The target is the gamma-glutamylaminecyclotransferase-like protein from Rhipicephalinae, and the binder is a 91-residue minibinder.

Target sequence: MRKCARRTSFDFAFVCQRRCLLVPAALAQDTHSVFVYGTLKIGESHHFFLEDPENGRATLLGNAETIDEWPLVVVPSSGIPYLIPAKGEGYRVMGEVYTVDDDMLAKLDEIESVPDRYYREELDVQLLDQPDDSEGPFKAWNYFATHYEEMLQLPYISNFTTN

Starting binder sequence, the first template: MDERYAGMSPEERREARQQDEGERIFEEALARLRAARSAEEALRIFEEAHARLHAVVGMSKSSLLLYLRDRLSEPGLRLLMEGFAQAARRQ

Computed backbone of the complex, before any changes:
Amino acid sequence: MRKCARRTSFDFAFVCQRRCLLVPAALAQDTHSVFVYGTLKIGESHHFFLEDPENGRATLLGNAETIDEWPLVVVPSSGIPYLIPAKGEGYRVMGEVYTVDDDMLAKLDEIESVPDRYYREELDVQLLDQPDDSEGPFKAWNYFATHYEEMLQLPYISNFTTN
Amino acid sequence: MDERYAGMSPEERREARQQDEGERIFEEALARLRAARSAEEALRIFEEAHARLHAVVGMSKSSLLLYLRDRLSEPGLRLLMEGFAQAARRQ
Repeated sequence: MRKCARRTSFDFAFVCQRRCLLVPAALAQDTHSVFVYGTLKIGESHHFFLEDPENGRATLLGNAETIDEWPLVVVPSSGIPYLIPAKGEGYRVMGEVYTVDDDMLAKLDEIESVPDRYYREELDVQLLDQPDDSEGPFKAWNYFATHYEEMLQLPYISNFTTN
Repeated sequence: MDERYAGMSPEERREARQQDEGERIFEEALARLRAARSAEEALRIFEEAHARLHAVVGMSKSSLLLYLRDRLSEPGLRLLMEGFAQAARRQ
């Protein structure tokens, strides 16, 4: 942004100092479950956001799938996956569940350009690869496409990968 | 004569030089990323820029990608994202 501010475009030191100087008491709560189905998954381009301690805390619970069927599409021009809020269409979607703190949840909203590109809403998921008597379904946050009508003609998939 | 630093304390001058050097490194990386022709090249450019920016101003990989996302075209960002995915799979 060359015309904005004339103060060298951005302030790297300010961003770093803000992270070093303040740890809010709300960071003691590490209770949000987040289901990720796209670029944040292990082996995908954005996974390192979940590993960066400057973003907050994230702990992998495991592989998961949605209880309900949802359209998952990949926009060809960008290669970016979108989950469409059309319950009962598409497939049960495979992904991963993380527990995250308040800081990481806020950072994920930023990474996902909430509310312009995605919006965050709970959906029902179930962990995979568990003992038969372990855990039943539970709610997790997830990112639905905000503007999706022109995506409905794209092929639906059940699992995003860039292999 | 460098009027940008006139009137600054020694500490203020040092911080301003760090910011200016960081901006130079970032703009150089951005120009190279816009010209990159492969995912491997894009990733190399990003990693070099990150190492330099981390040393000068403490910038994280996450912050660097977010700054670049605002400045790269969609094809350039897609190429870089493919580079990250390829690297993640080579573990």

Every structure and every binding effect described here is computed, not measured, and any of them may be mistaken.

## Q19R + L66R

In the template, Q19 on the binder's helix 1 rests against the target's D11 and hydrogen-bonds to the backbone of the target's F12. L66, on helix 3, nestles against the target's F49 and E110. This variant puts a long, positively charged arginine at both positions. Can two new charges replace a polar contact and a greasy one?

The pair is expected to hurt binding badly, so the template stays as it is. The model gives no reliable view of either new side chain. A likely reason is that R66 gives up leucine's nonpolar match with F49, though the pair cannot show how much each mutation contributes.

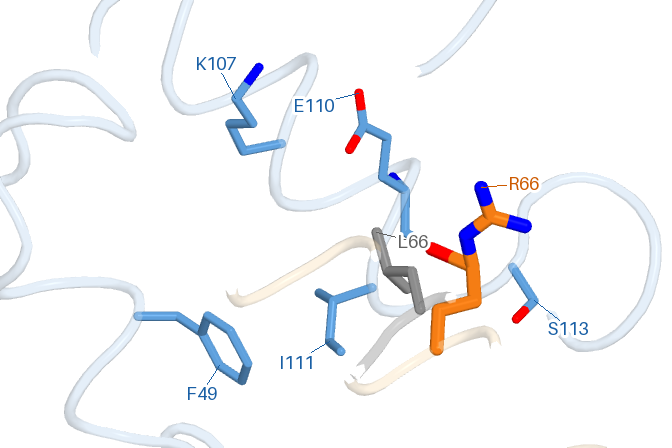
Close-up of L66R, with the old side chain in gray, the new one in orange and the target's F49, K107, E110, I111 and S113 in blue. These views use one predicted model apiece and draw its polar contacts as dashes; only those that persist from model to model count as bonds in the text.

## S60H + E74F

Both positions lie in binder loops. S60 makes only slight contact with the target's D52 and E54, while E74 sits against the target's S78. The variant places a histidine at 60 and a large, nonpolar phenylalanine at 74. Does more ring surface at the edges of the interface pay off?

Predicted affinity decreases sharply, and neither mutation is kept. The new contacts cannot be read with any confidence. One plausible factor is polarity: F74 brings a greasy ring to a spot where the nearby target residue is a small, polar serine.

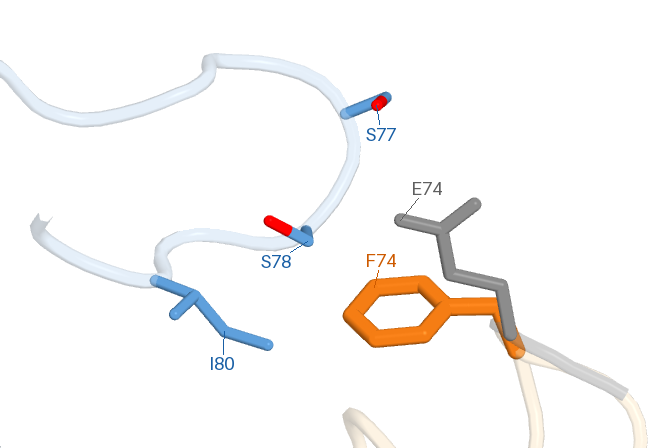
Close-up of E74F, with the target's S77, S78 and I80.

## Q19N + L66A

Here the same two positions change more gently. Q19, still touching D11 and the backbone of F12 on the target, becomes asparagine, which is one carbon shorter. L66, still against the target's F49 and E110, is cut back to alanine. Is a milder pair of mutations easier to absorb?

It is not: the variant is predicted to bind far worse, and the template is unchanged. The placement of N19 and A66 is too uncertain to describe. Alanine is nonpolar like leucine but much smaller, so lost contact area beside F49 may be part of the cause.

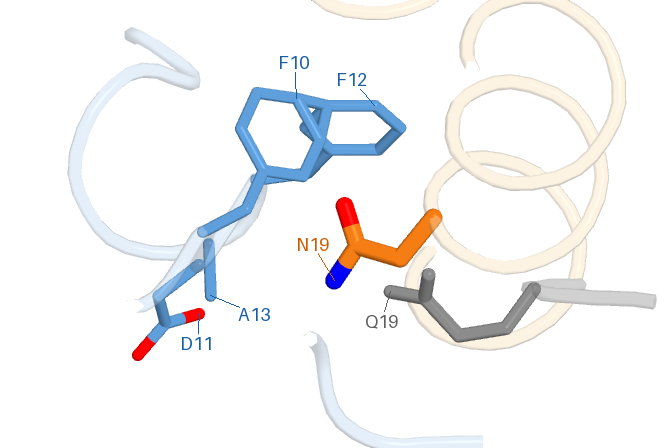
Close-up of Q19N, with the target's F10, D11, F12 and A13.

## Q19N + S63E

Q19N returns with a different partner. S63, on helix 3, has only a light contact with the target's V15, and the variant replaces it with a negatively charged glutamate. The target's own acidic E54 is not far away. Would you expect the new charge to be tolerated?

This variant is predicted to strengthen binding, and both mutations join the template. The contacts do not explain why. N19 now only grazes the target's F10, E63 lies near the like-charged E54, and R69 loses its hydrogen bond to the backbone of E110. The whole pose also shifts. What the result does suggest is that Q19N need not be harmful in itself, which turns suspicion for the previous loss toward L66A.

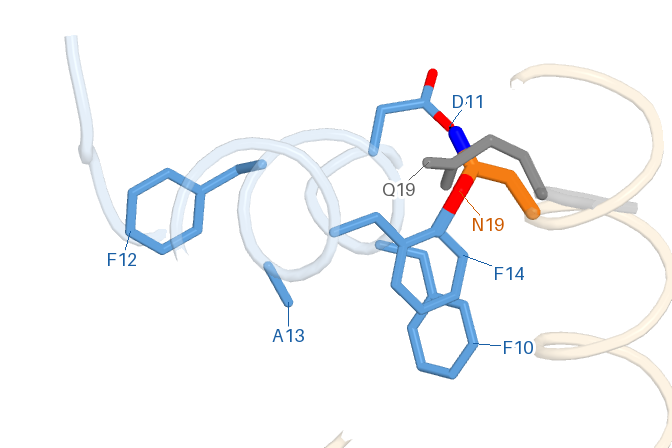
Close-up of Q19N, with the target's F10, D11, F12, A13 and F14.

## Y67A + R69W

In the updated template, Y67 on helix 3 has no steady partner on the target. R69, further along the same helix, hydrogen-bonds to the backbone of the target's I111 but sits near the target's R117, which carries the same positive charge. The variant trims Y67 to alanine and turns R69 into tryptophan. Does removing the charge clash outweigh the lost hydrogen bond?

A predicted loss follows, a clear one though not among the most severe, and the template holds. No dependable contacts can be given for A67 or W69. Tryptophan cannot carry arginine's charge or make as many hydrogen bonds, which may matter here, but the loss of the tyrosine could equally be responsible.

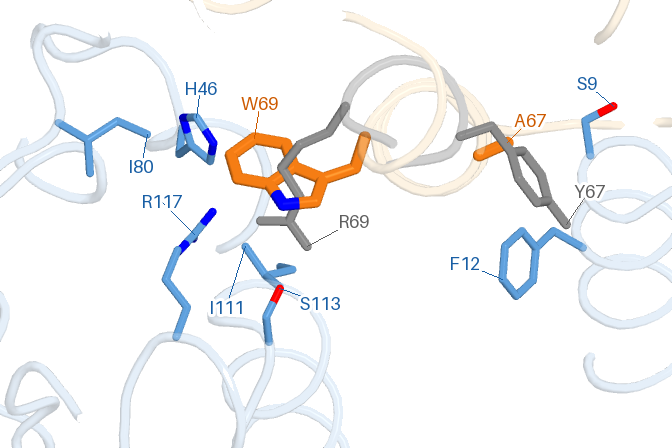
Close-up of Y67A and R69W, with the target's S9, F12, H46, I80, I111, S113 and R117.

## R69Y + R89Q

R69 changes again, this time to tyrosine, an aromatic residue that also has a polar hydroxyl. On helix 4, R89 hydrogen-bonds to the target's T162, both side chain and backbone, and lies against N163. It becomes glutamine, which is polar but uncharged. Can the binder give up two positive charges and gain?

The variant is predicted to bind better, and both mutations are carried forward. Y69 hydrogen-bonds to the target's H46 and packs against H46 and I111. Q89 keeps a hydrogen bond to T162 and adds one to the backbone of G43. Elsewhere, M59 moves from F10 to F12, and E74 loses a hydrogen bond to S77. Tyrosine's mix of ring and hydroxyl probably suits H46, although the gain belongs to the pair.

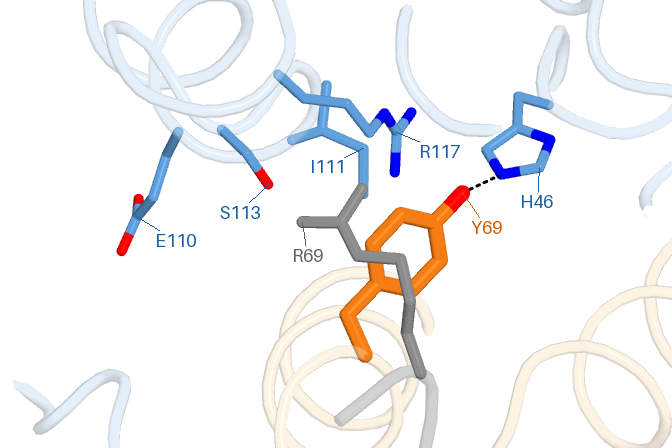
Close-up of R69Y, with the target's H46, E110, I111, S113 and R117.

## F26Y + Y69W

F26, on helix 1, packs against the target's F12, and Y69 has its new contacts with H46 and I111. The variant adds a hydroxyl at 26 and, at 69, swaps tyrosine for the larger tryptophan. Are aromatic residues interchangeable at these positions?

The exchange is expected to hurt, and by a wide margin, so F26 and Y69 remain. Neither new ring is placed reliably. W69 lacks the hydroxyl that tyrosine offers to H46, and F26Y puts a polar group into a greasy contact. Either could contribute.

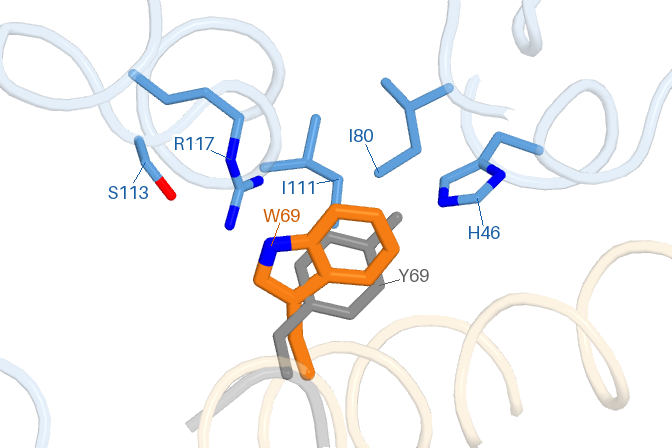
Close-up of Y69W, with the target's H46, I80, I111, S113 and R117.

## M59W + A85N

M59, in a loop, leans on the target's F12. A85, on helix 4, fits against the target's S45. The variant introduces a bulky tryptophan at 59 and a larger, polar asparagine at 85. Is there room for more side chain?

Apparently not: a large predicted loss results, and the template does not change. The model does not settle where the new side chains go. Since both mutations add size, crowding is a reasonable suspicion, but not an established one.

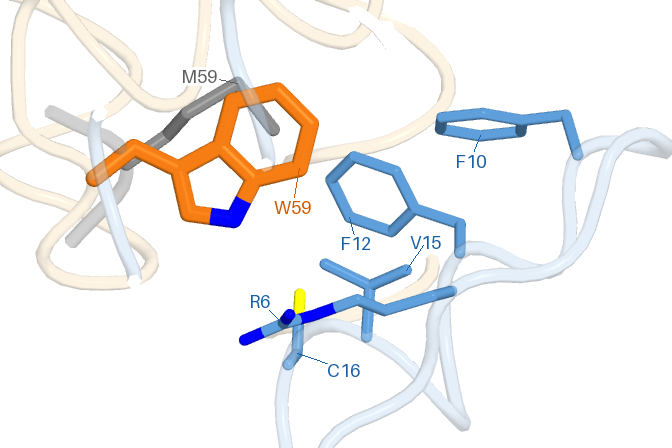
Close-up of M59W, with the target's R6, F10, F12, V15 and C16.

## M81R + F84M

Both residues are on helix 4. M81 packs against the target's S45, H46 and I80, and F84 against S45 and F48. The variant makes 81 a charged arginine and 84 a flexible, nonpolar methionine. What becomes of the packing?

Predicted affinity increases, and the template takes up both mutations. R81 retains all of M81's neighbors and adds a hydrogen bond to the backbone of the target's S78, while M84 keeps its contacts with S45 and F48. L65 also reaches H46, and A85 reaches T162. The extra hydrogen bond, gained without losing packing, is a likely contributor.

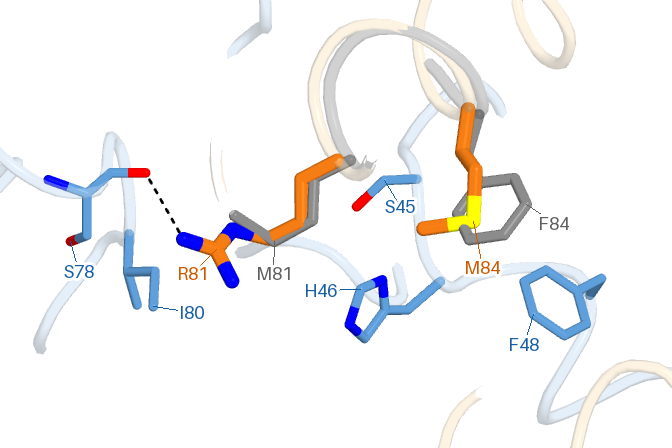
Close-up of M81R and F84M, with the target's S45, H46, F48, S78 and I80.

## G22A + R78H

G22, on helix 1, has no steady contact with the target. R78, on helix 4, hydrogen-bonds to the backbone of the target's S77 and packs on S77 and S78. The variant gives G22 a methyl group and shortens R78 to histidine. Will the smaller ring do arginine's job?

The variant is predicted to weaken binding, and neither mutation is adopted. Yet H78 keeps the hydrogen bond to the S77 backbone and packs on S78 and G79, while A22 gains contact with F12. F26 also reaches F12, and Q89 gains a hydrogen bond to T162. Against that, L65 loses I111 and A85 loses T162. These mixed changes do not account for the result.

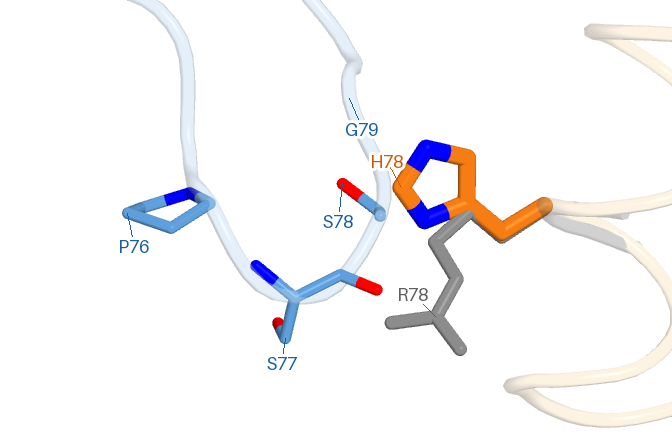
Close-up of R78H, with the target's P76, S77, S78 and G79.

## V57I + R78H

R78H appears again, starting from the same contacts with S77 and S78. Its partner is now V57, a helix 2 residue that packs on the target's F12 and becomes the slightly larger isoleucine. Does the histidine fare better in this company?

It is predicted to bind much worse, and the template stands. No trustworthy contacts are available for I57 or H78. V57I is a modest change between two nonpolar residues, so chemistry alone offers no obvious reason for so large a drop.

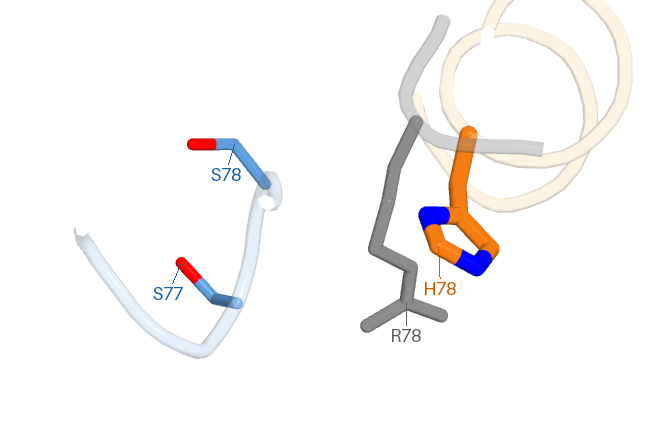
Close-up of R78H, with the target's S77 and S78.

## E63D + R71M

In the current template, E63 forms a salt bridge with the target's R18, despite the nearby like charge of E54. R71, also on helix 3, has no steady contact. The variant shortens E63 to aspartate and replaces R71 with nonpolar methionine. Is keeping the negative charge at 63 enough?

Binding is predicted to weaken greatly, and both mutations are dropped. D63 pairs with the target's K107 instead of R18, and M71 packs on F10. F26 gains F12, V57 gains C16, and Y69 gains a hydrogen bond to the backbone of S45. N19 loses F12, and L65 loses both H46 and F48. Aspartate's shorter reach may explain the lost R18 pairing, but not clearly the size of the drop.

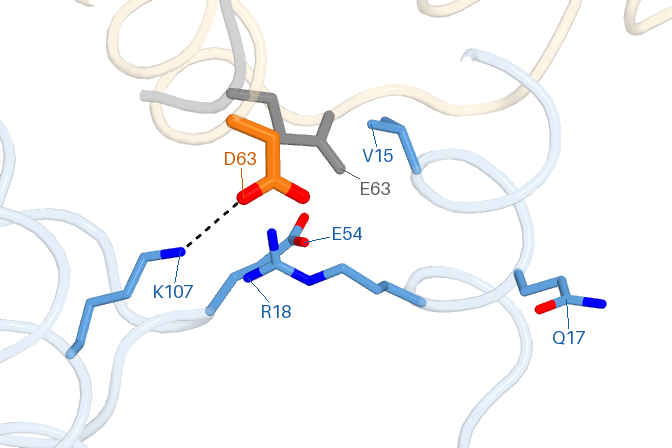
Close-up of E63D, with the target's V15, Q17, R18, E54 and K107.

## E63T + R81E

E63 still pairs with the target's R18, and R81 packs on S45, H46 and I80 while hydrogen-bonding to the backbone of S78. The variant removes the charge at 63 with threonine and reverses it at 81 with glutamate. How much do these two charged residues matter?

A heavy predicted loss suggests that at least one of them matters, and the template keeps both. T63 finds no steady partner, and E81 has only a faint contact with H46. F26 loses F10, and L65 loses H46 and I111. The missing salt bridge and S78 hydrogen bond offer a plausible reason, though the two cannot be separated.

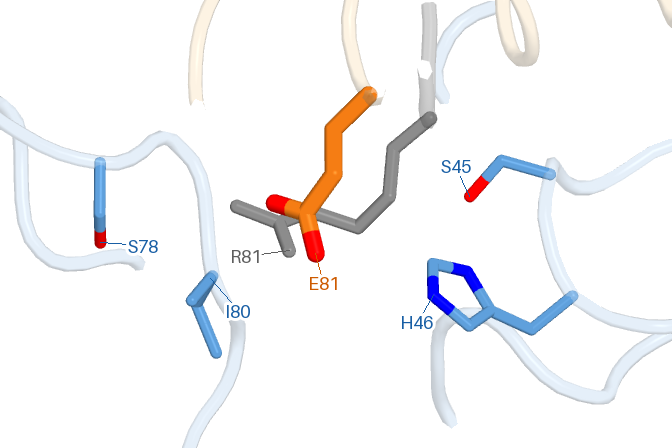
Close-up of R81E, with the target's S45, H46, S78 and I80.

## V57I + L65M

V57I gets another trial, again starting from contact with F12. L65, on helix 3, packs on the target's H46, F48 and I111, and becomes methionine, which is also nonpolar but more flexible. Can one greasy side chain stand in for another?

This time there is a predicted gain, and both mutations enter the template. M65 keeps F48 and picks up F49, giving up H46 and I111. I57 only brushes C16, and Y69 loses I111. Methionine's flexibility may suit the two phenylalanines. The outcome also shows that V57I is not ruinous in every setting.

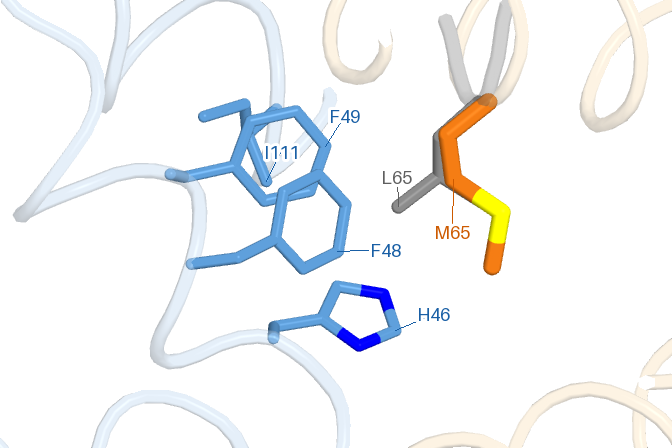
Close-up of L65M, with the target's H46, F48, F49 and I111.

## R78H + E82L

R78 now hydrogen-bonds to the backbone of the target's P76 and S77 and packs on S78. E82, on the same helix, has no steady contact. The variant brings back histidine at 78 and puts nonpolar leucine at 82. Does R78H depend on its surroundings?

It seems so, because this variant is expected to help, and both mutations are kept. H78 retains the S77 backbone hydrogen bond and the S78 contact but loses P76. L82 lightly touches T162, and Y67 gains a hydrogen bond to the backbone of D11. Replacing an idle charge with a nonpolar side chain may contribute, but the contacts do not isolate the cause.

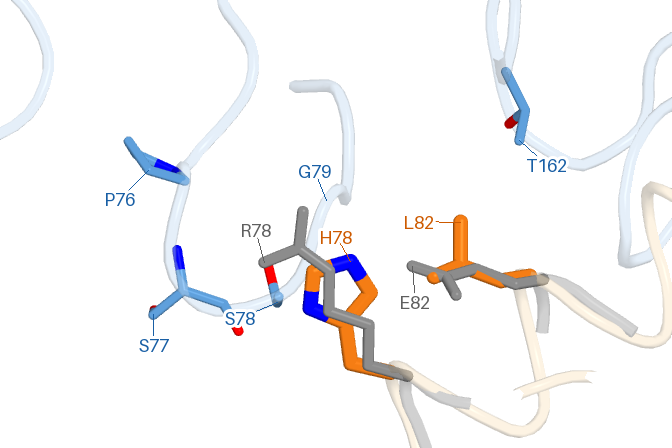
Close-up of R78H and E82L, with the target's P76, S77, S78, G79 and T162.

This last template is the best design overall, with a large predicted gain over the starting binder. It carries Q19N, V57I, S63E, L65M, R69Y, R78H, M81R, E82L, F84M and R89Q.

Final binder sequence: MDERYAGMSPEERREARQNDEGERIFEEALARLRAARSAEEALRIFEEAHARLHAVIGMSKSELMLYLYDRLSEPGLHLLRLGMAQAAQRQ

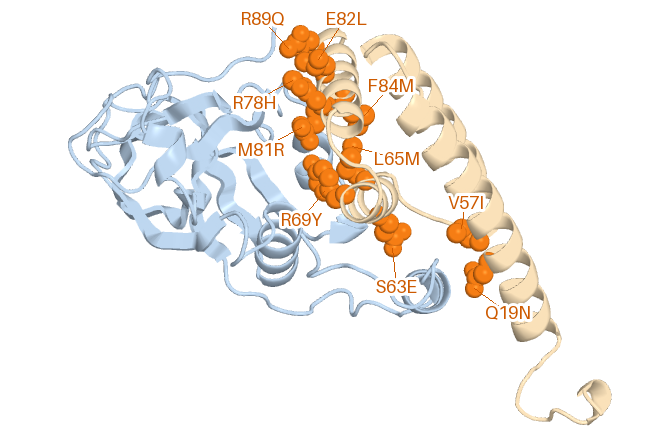
The whole final complex, with the target in pale blue, the binder in pale orange and the side chains that differ from the start shown as orange spheres.

## What this target wants from a binder

The predictions favor a nonpolar core facing the target's phenylalanines. F26, I57 and M59 cover F10 and F12, while M65, L66 and M84 cover F48 and F49. Methionine is accepted at 65 and 84. At 66, both arginine and alanine accompany large losses, so keeping leucine looks prudent, though neither was tested alone.

Around that core, the predictions favor polar groups matched to particular partners. Y69 suits H46, whereas tryptophan there appears only in losing pairs. R81 combines packing with a hydrogen bond to the S78 backbone, and glutamate in its place accompanies a large loss. Q89 serves G43 and T162. H78 can hold the S77 backbone, but its two losses and one gain make it dependent on context. Glutamate at 63 is favored over aspartate or threonine, again only in paired tests, and its benefit is not well explained by its contacts.

What the predictions advise against is extra bulk at 59 and 85, a greasy ring at 74 beside S78, and charge in place of L66. Because every variant changes two residues at once, these are leads to test one at a time, not settled rules.